Binder replacements against a ChsH2 OB-fold protein

The target was a ChsH2 C-terminal OB-fold domain-containing protein from Alphaproteobacteria.

Target sequence: MTAPMTEAPVKTNPHVFFAAGEVDGAPGLSASHCRICGKFTLGRVPVCSHCFSRDVESVAAGRRATLVEHSVAHHPAGGFAAPYAIGLIRTEEGLTLFAPLEGSLEGLAPGNRLRFVTVPRDGGATGFAYARG

Starting minibinder sequence: GPERNEAIRELIDLLIPIYKRAQRRGGKDITISPRQILAFIIFALNVEDEEDEEEAERIIRRMMRSNISFDQ

The two are predicted to dock like this:
Amino acid sequence: MTAPMTEAPVKTNPHVFFAAGEVDGAPGLSASHCRICGKFTLGRVPVCSHCFSRDVESVAAGRRATLVEHSVAHHPAGGFAAPYAIGLIRTEEGLTLFAPLEGSLEGLAPGNRLRFVTVPRDGGATGFAYARG
Amino acid sequence: GPERNEAIRELIDLLIPIYKRAQRRGGKDITISPRQILAFIIFALNVEDEEDEEEAERIIRRMMRSNISFDQ
């Protein structure tokens, strides 16, 4: 294929993250920052979900967050081997999302500080999680 | 397929109690939309096809009407 160069598309689903070296040299959540209202939306969107402006830019976000709530599952579901934890988290940019939690869960409580980490996935893909720290 | 739809339902059932506890603790500023649940489902199940994303969203919206109140 020798067609004119087109930039490989960034995944369009709402929680695709940037790989290291693609934006700011570090991985993070794919988000859209509205230049009009200043708010963030998870994922790549053409229109701000808050003020409906089209003046949005793609950014990496969510590298730091706090835990809102979590559950530990003791039965497999979806692609997760038990036991595993899923948290509702809020990033420093104000994004709220569900995410897997990595690392020790002992003493984990609402308000704990979390950081974005990458984790390996089946098929050689890279996934993400949040870990205490 | 039917196996994926079952996995989606299982994951949503896991997420609903998390959201409900967060809402009780954090009050009115904690809202979860179908979009945020869809984002997790797409990640967890590696959903890449737009038609499959649309089907997942329909399942999510149906289950949320029964279990989760959106901030109006």

Nothing here was measured; all structures and outcomes were computed predictions.

The first variant, p.Glu10Pro with p.Asn46Thr, was predicted to bind less strongly than the starting design, which remained the incumbent, or best design so far. Both positions lost their faint contact with the target. Proline may also have disturbed the binder's first helix.

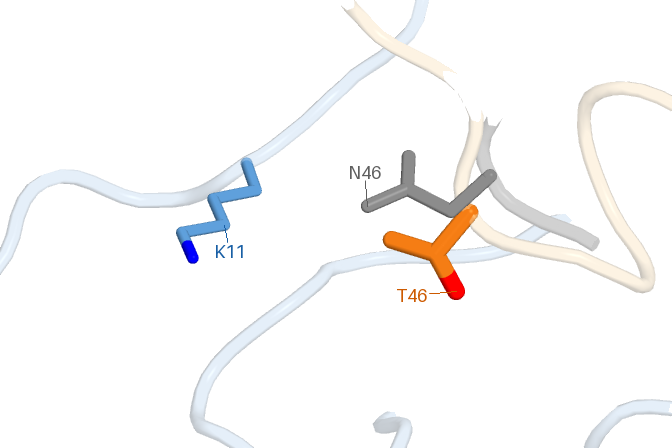
Replacement p.Asn46Thr near target Lys11, with the old side chain gray, the new one orange and the target residue blue. In every panel, a dashed line is a polar contact in that particular model; some don't hold up in repeat predictions, and the text doesn't count them.

Together, p.Ala44Glu and p.Glu53Asp were predicted to render the binder less potent. Binder Glu44 gained a hydrogen bond to target Tyr84 and a salt bridge to target Arg121, but packing against target Ala77, Phe80 and Pro100 diminished elsewhere, perhaps outweighing those gains.

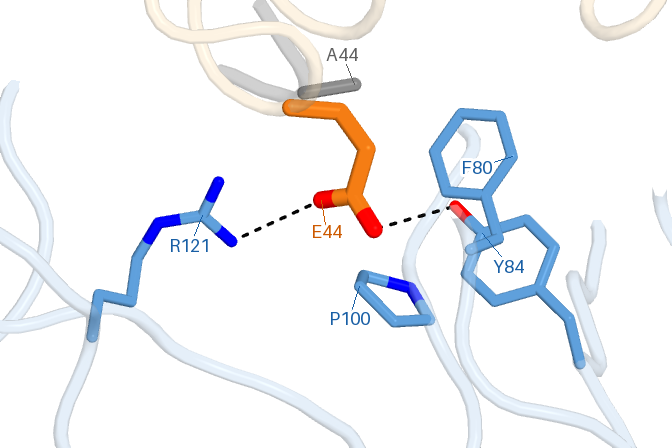
Replacement p.Ala44Glu with target Phe80, Tyr84 and Arg121.

The combination of p.Leu14Asp, p.Leu15Ser, p.Arg21Glu and p.Phe43Leu was expected to weaken binding greatly. Two nonpolar contact residues became polar, and an acid replaced the arginine paired with target Glu69. Binder Leu43 also lacked phenylalanine's contacts with target Pro100, Arg121 and Gly127. Any of these could have contributed.

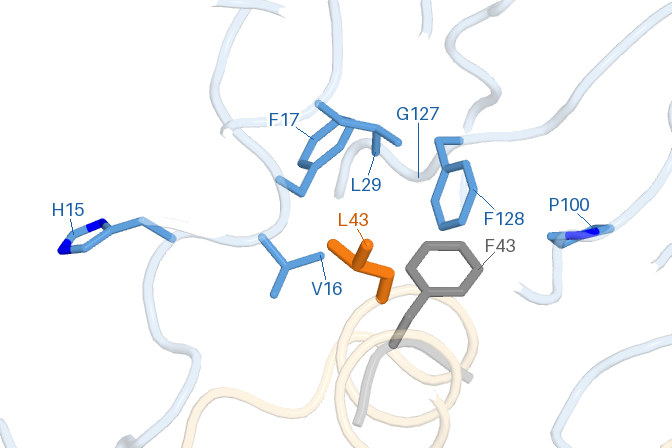
Replacement p.Phe43Leu with target Val16, Phe17, Pro100 and Phe128.

Predicted binding after p.Glu10Tyr and p.Ala39Gln was stronger, and this variant became the incumbent. Both old residues had only grazed the target. Binder Tyr10 now lay against target Ala73 and His75, and binder Gln39 against target Val16 and Leu42, with hydrogen bonds to the His75 and Leu42 backbones. Each side chain offered both packing surface and a hydrogen-bond donor, although neither was tested alone.

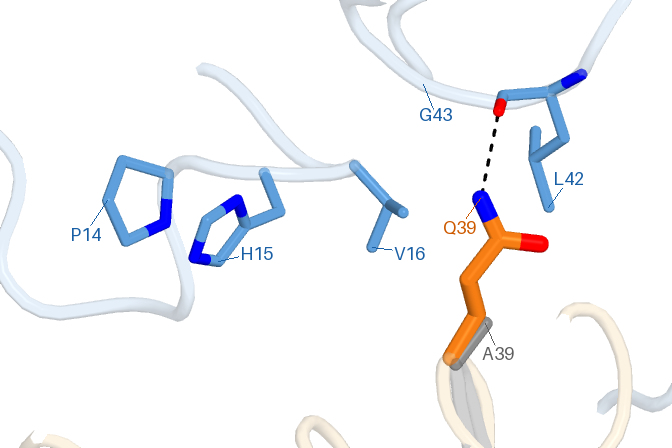
Replacement p.Ala39Gln with target Val16 and Leu42.

The variant carrying p.Ile32Met, p.Gln39Asn, p.Ile42Leu and p.Val47Lys was computed to bind less strongly than the new incumbent. Binder Met32 gave up isoleucine's contacts with target Leu88 and Phe98. The shorter Asn39 still reached target Val16 but not Leu42, and the binder's new Leu42 scarcely met target Asn13.

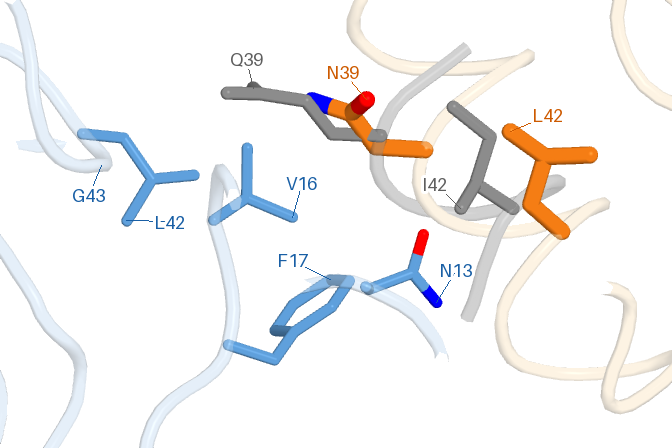
Replacements p.Gln39Asn and p.Ile42Leu with target Asn13, Val16 and Leu42.

In the prediction, p.Leu14His and p.Thr31Glu rendered the binder less potent. Binder His14 formed a hydrogen bond to target Ser71, while binder Arg21 lost its own. Leucine's nonpolar contact with target Ile86 also disappeared. Binder position 31 had no lasting contact in either form, making position 14 the likelier cause.

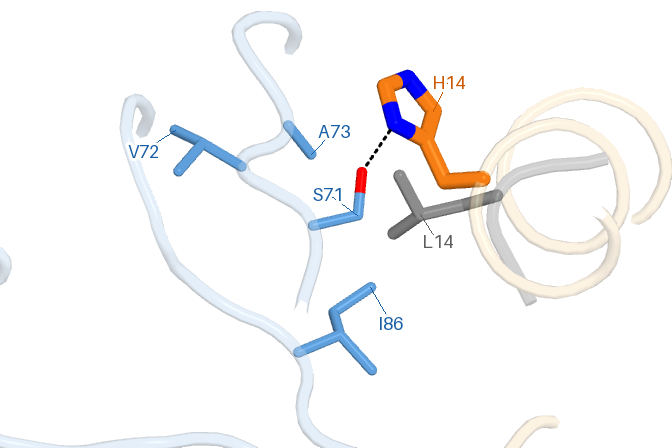
Replacement p.Leu14His with target Ser71, Ala73 and Ile86.

The pair p.Leu15Phe and p.Ala44Gly was expected to weaken binding sharply. Binder Phe15 met target Ile86 and Phe98 as leucine had, adding bulk without new partners. Binder Gly44 lost alanine's packing against target Phe80 and its backbone hydrogen bond to target Arg121. Glycine's flexibility may also have loosened the second helix.

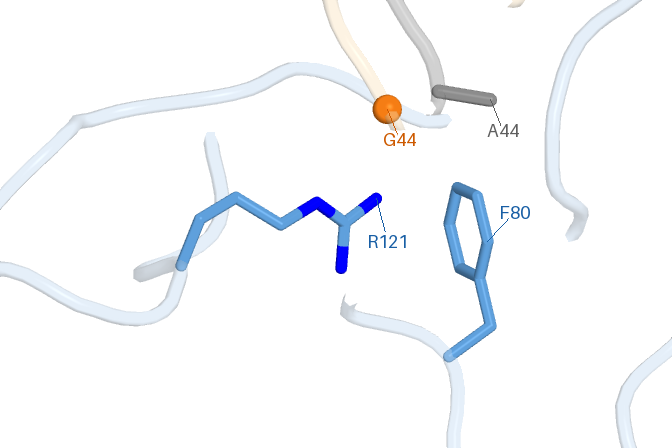
Replacement p.Ala44Gly with target Phe80 and Arg121.

Modelled binding after p.Arg21Lys and p.Phe40Ser was much weaker. Binder Lys21 kept neither the salt bridge to target Glu69 nor the hydrogen bonds to target His70 and Ser71. Binder Ser40 bonded to the backbone of target Phe98, but probably could not compensate for a ring that had also covered target Ile86, Ala99 and Pro100.

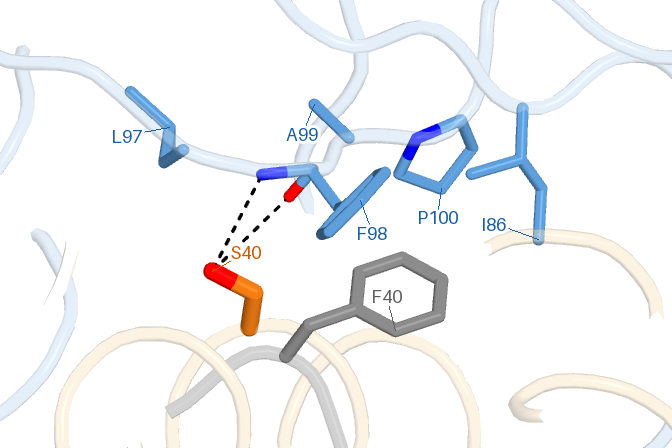
Replacement p.Phe40Ser with target Ile86, Phe98, Ala99 and Pro100.

The p.Arg21Gln and p.Arg35Trp variant was predicted to bind about as strongly as the incumbent, which was retained. Binder Gln21 lost arginine's salt bridge and hydrogen bonds, while binder Trp35 kept a bond to the backbone of target Leu42 and added packing against target Val45. Gain and loss may have cancelled.

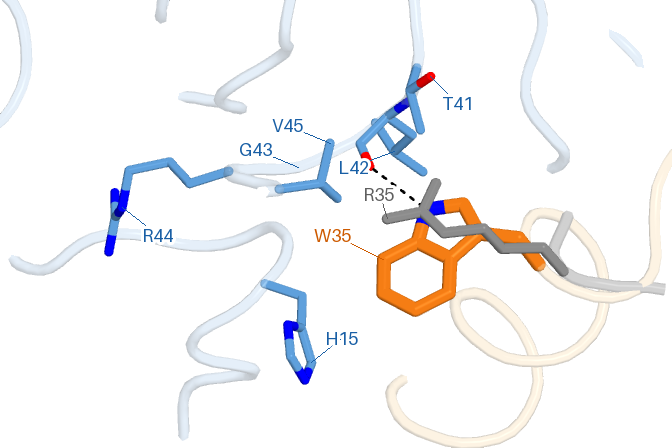
Replacement p.Arg35Trp with target Leu42 and Val45.

As modelled, p.Arg35Gln and p.Phe43Leu made the binder less potent. Binder positions 35 and 39 both lost hold of target Leu42. Binder Leu43 again missed target Pro100, Arg121 and Gly127, suggesting that this site suited a broad aromatic ring.

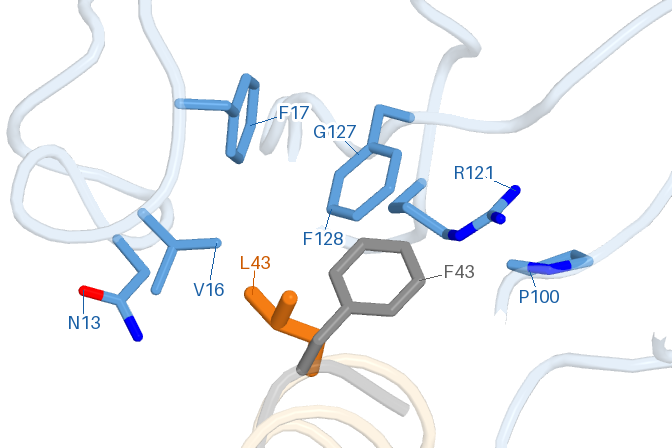
Replacement p.Phe43Leu with target Asn13, Pro100, Arg121 and Phe128.

Combining p.Arg21Lys with p.Ala44Val was expected to weaken binding. Binder Val44 preserved alanine's contacts with target Phe80 and Arg121, whereas binder Lys21 again lacked arginine's polar bonds. Positive charge alone apparently did not reproduce the reach and geometry of the guanidinium group.

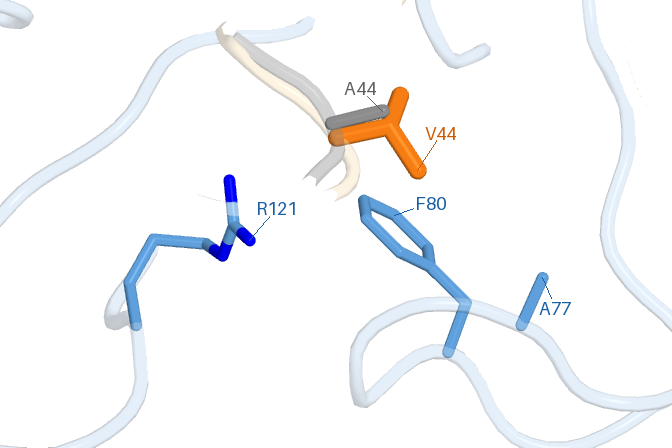
Replacement p.Ala44Val with target Ala77, Phe80 and Arg121.

Computed binding after p.Ile30Val and p.Glu53Asp was weaker. Binder loop position 30 only brushed target Val68, Leu88 and Arg90 in either form. In the third helix, the shorter Asp53 lost glutamate's hydrogen bond to target His15, a possible contributor.

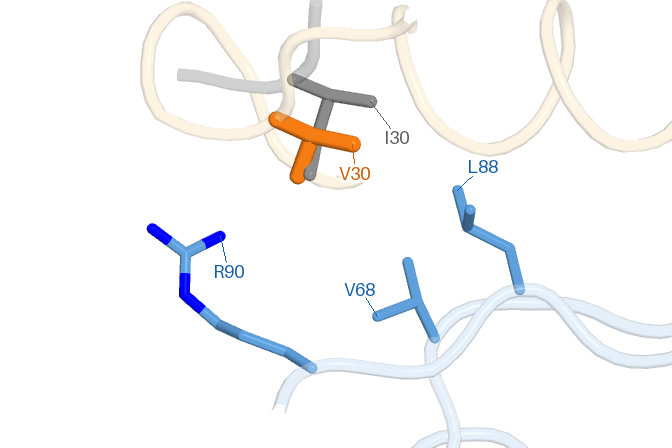
Replacement p.Ile30Val with target Val68, Leu88 and Arg90.

The variant with p.Arg25Glu, p.Ile32Ala, p.Arg35Lys and p.Glu53Arg was predicted to bind less strongly than the incumbent. Binder Glu25 put a negative charge beside target Glu69, turning a salt bridge into probable repulsion. The other replacements gave up packing against target Leu88 and Phe98 and hydrogen bonds to target Leu42 and His15.

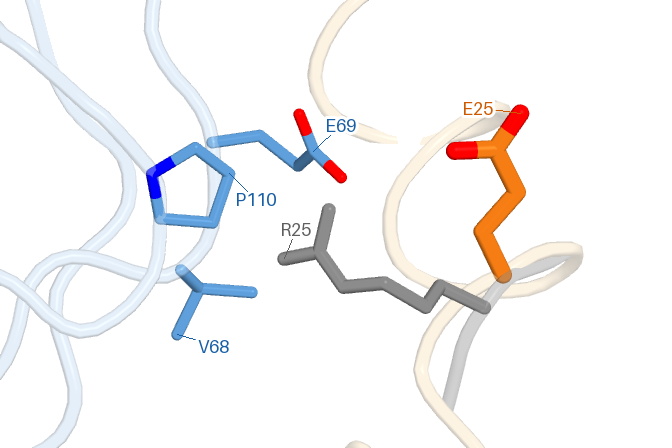
Replacement p.Arg25Glu with target Glu69 and Pro110.

Together, p.Leu15Ala, p.Gln39Asn, p.Phe43Tyr and p.Asn46Glu were predicted to render the binder more potent, and all four passed into the incumbent. Binder Tyr43 kept phenylalanine's contacts, reached target Thr12 and added a hydrogen bond to the backbone of target Phe128. Binder Glu46 formed a salt bridge with target Arg121, which asparagine had hardly reached. These gains plausibly outweighed what binder Ala15 and Asn39 lost at target Ile86 and Leu42, respectively.

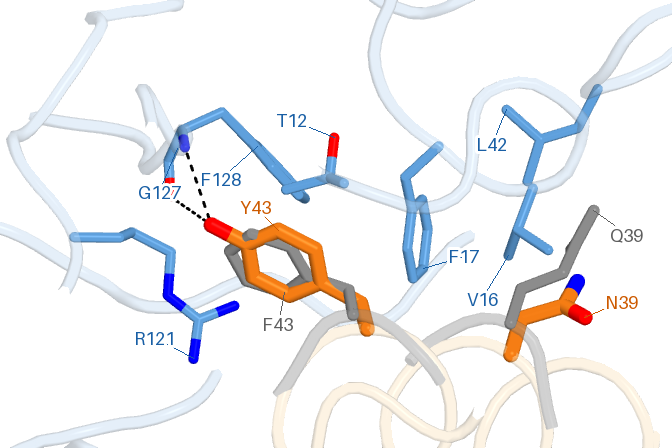
Replacements p.Phe43Tyr and p.Gln39Asn with target Thr12, Val16, Leu42, Arg121 and Phe128.

The set p.Tyr10Phe, p.Ala15Val, p.Ile42Phe and p.Leu45Arg was expected to weaken binding greatly. Lacking a hydroxyl, binder Phe10 lost the hydrogen bonds to the backbone of target His74 and His75. Binder Val15 still met target Phe98, but binder Tyr19 no longer did. Binder positions 42 and 45 remained marginal, so the contacts pointed mainly to the first helix.

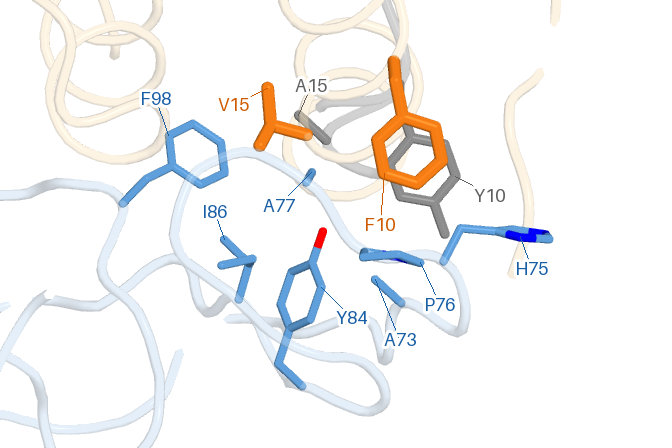
Replacements p.Tyr10Phe and p.Ala15Val with target Ala73, His75, Ala77 and Phe98.

Predicted binding after p.Ile18Val and p.Val47Met was about the same, and the incumbent stayed. The smaller binder Val18 lost target Ile86 and Leu88 but retained target Glu69, His70, Ser71 and Phe98, which may have sufficed. Binder position 47 made no lasting contact before or after.

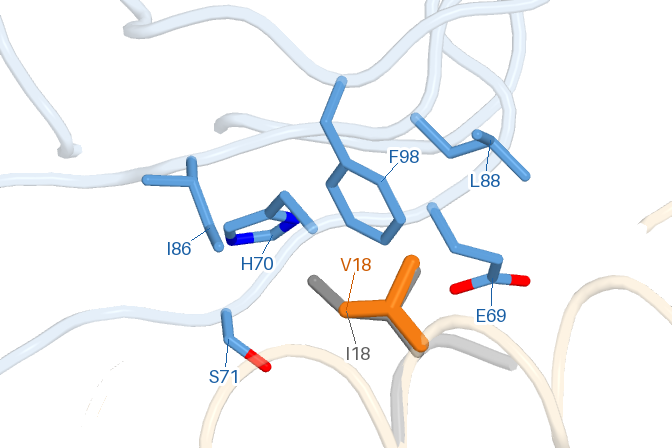
Replacement p.Ile18Val with target Glu69, Ile86, Leu88 and Phe98.

The p.Phe40Leu and p.Glu53Asp variant was computed to bind far less strongly than the incumbent. Binder Leu40 retained target Ile86 and Phe98 but fell short of target Ala99 and Pro100. Since binder position 53 had no stable contact in either form, losing the ring was the likelier cause.

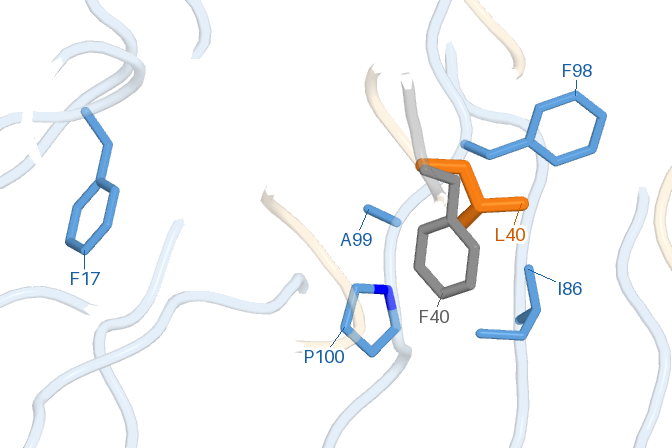
Replacement p.Phe40Leu with target Ile86, Phe98, Ala99 and Pro100.

The best design overall carried p.Glu10Tyr, p.Leu15Ala, p.Ala39Asn, p.Phe43Tyr and p.Asn46Glu. It was predicted to bind far better than the start, with a confidently modelled interface.

Final sequence: GPERNEAIRYLIDLAIPIYKRAQRRGGKDITISPRQILNFIIYALEVEDEEDEEEAERIIRRMMRSNISFDQ

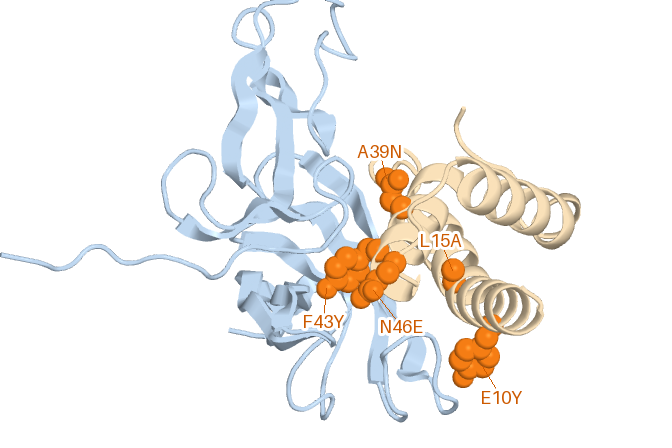
The final complex, with the target pale blue, the binder pale orange and side chains differing from the start as orange spheres.

The predictions favored a binder that covered the target's nonpolar strand surface around Ile86, Phe98 and Pro100, using binder Ile18, Ile37, Phe40 and an aromatic residue at 43. Valine appeared tolerable at binder position 18, and alanine served at 15 and 44. Around this core, the favored design had tyrosines at 10 and 43 bonding to the target backbone, an amide at 39 against target Val16, and complementary charges: binder Arg21 and Arg25 facing target Glu69, and binder Glu46 facing target Arg121.

The predictions disfavored variants that removed the binder's rings at 40 or 43, dropped the hydroxyl at 10, made 14 polar, replaced Ile32 or Ala44, or set an acid beside target Glu69. Because every variant combined replacements, these preferences for individual positions remained inferences.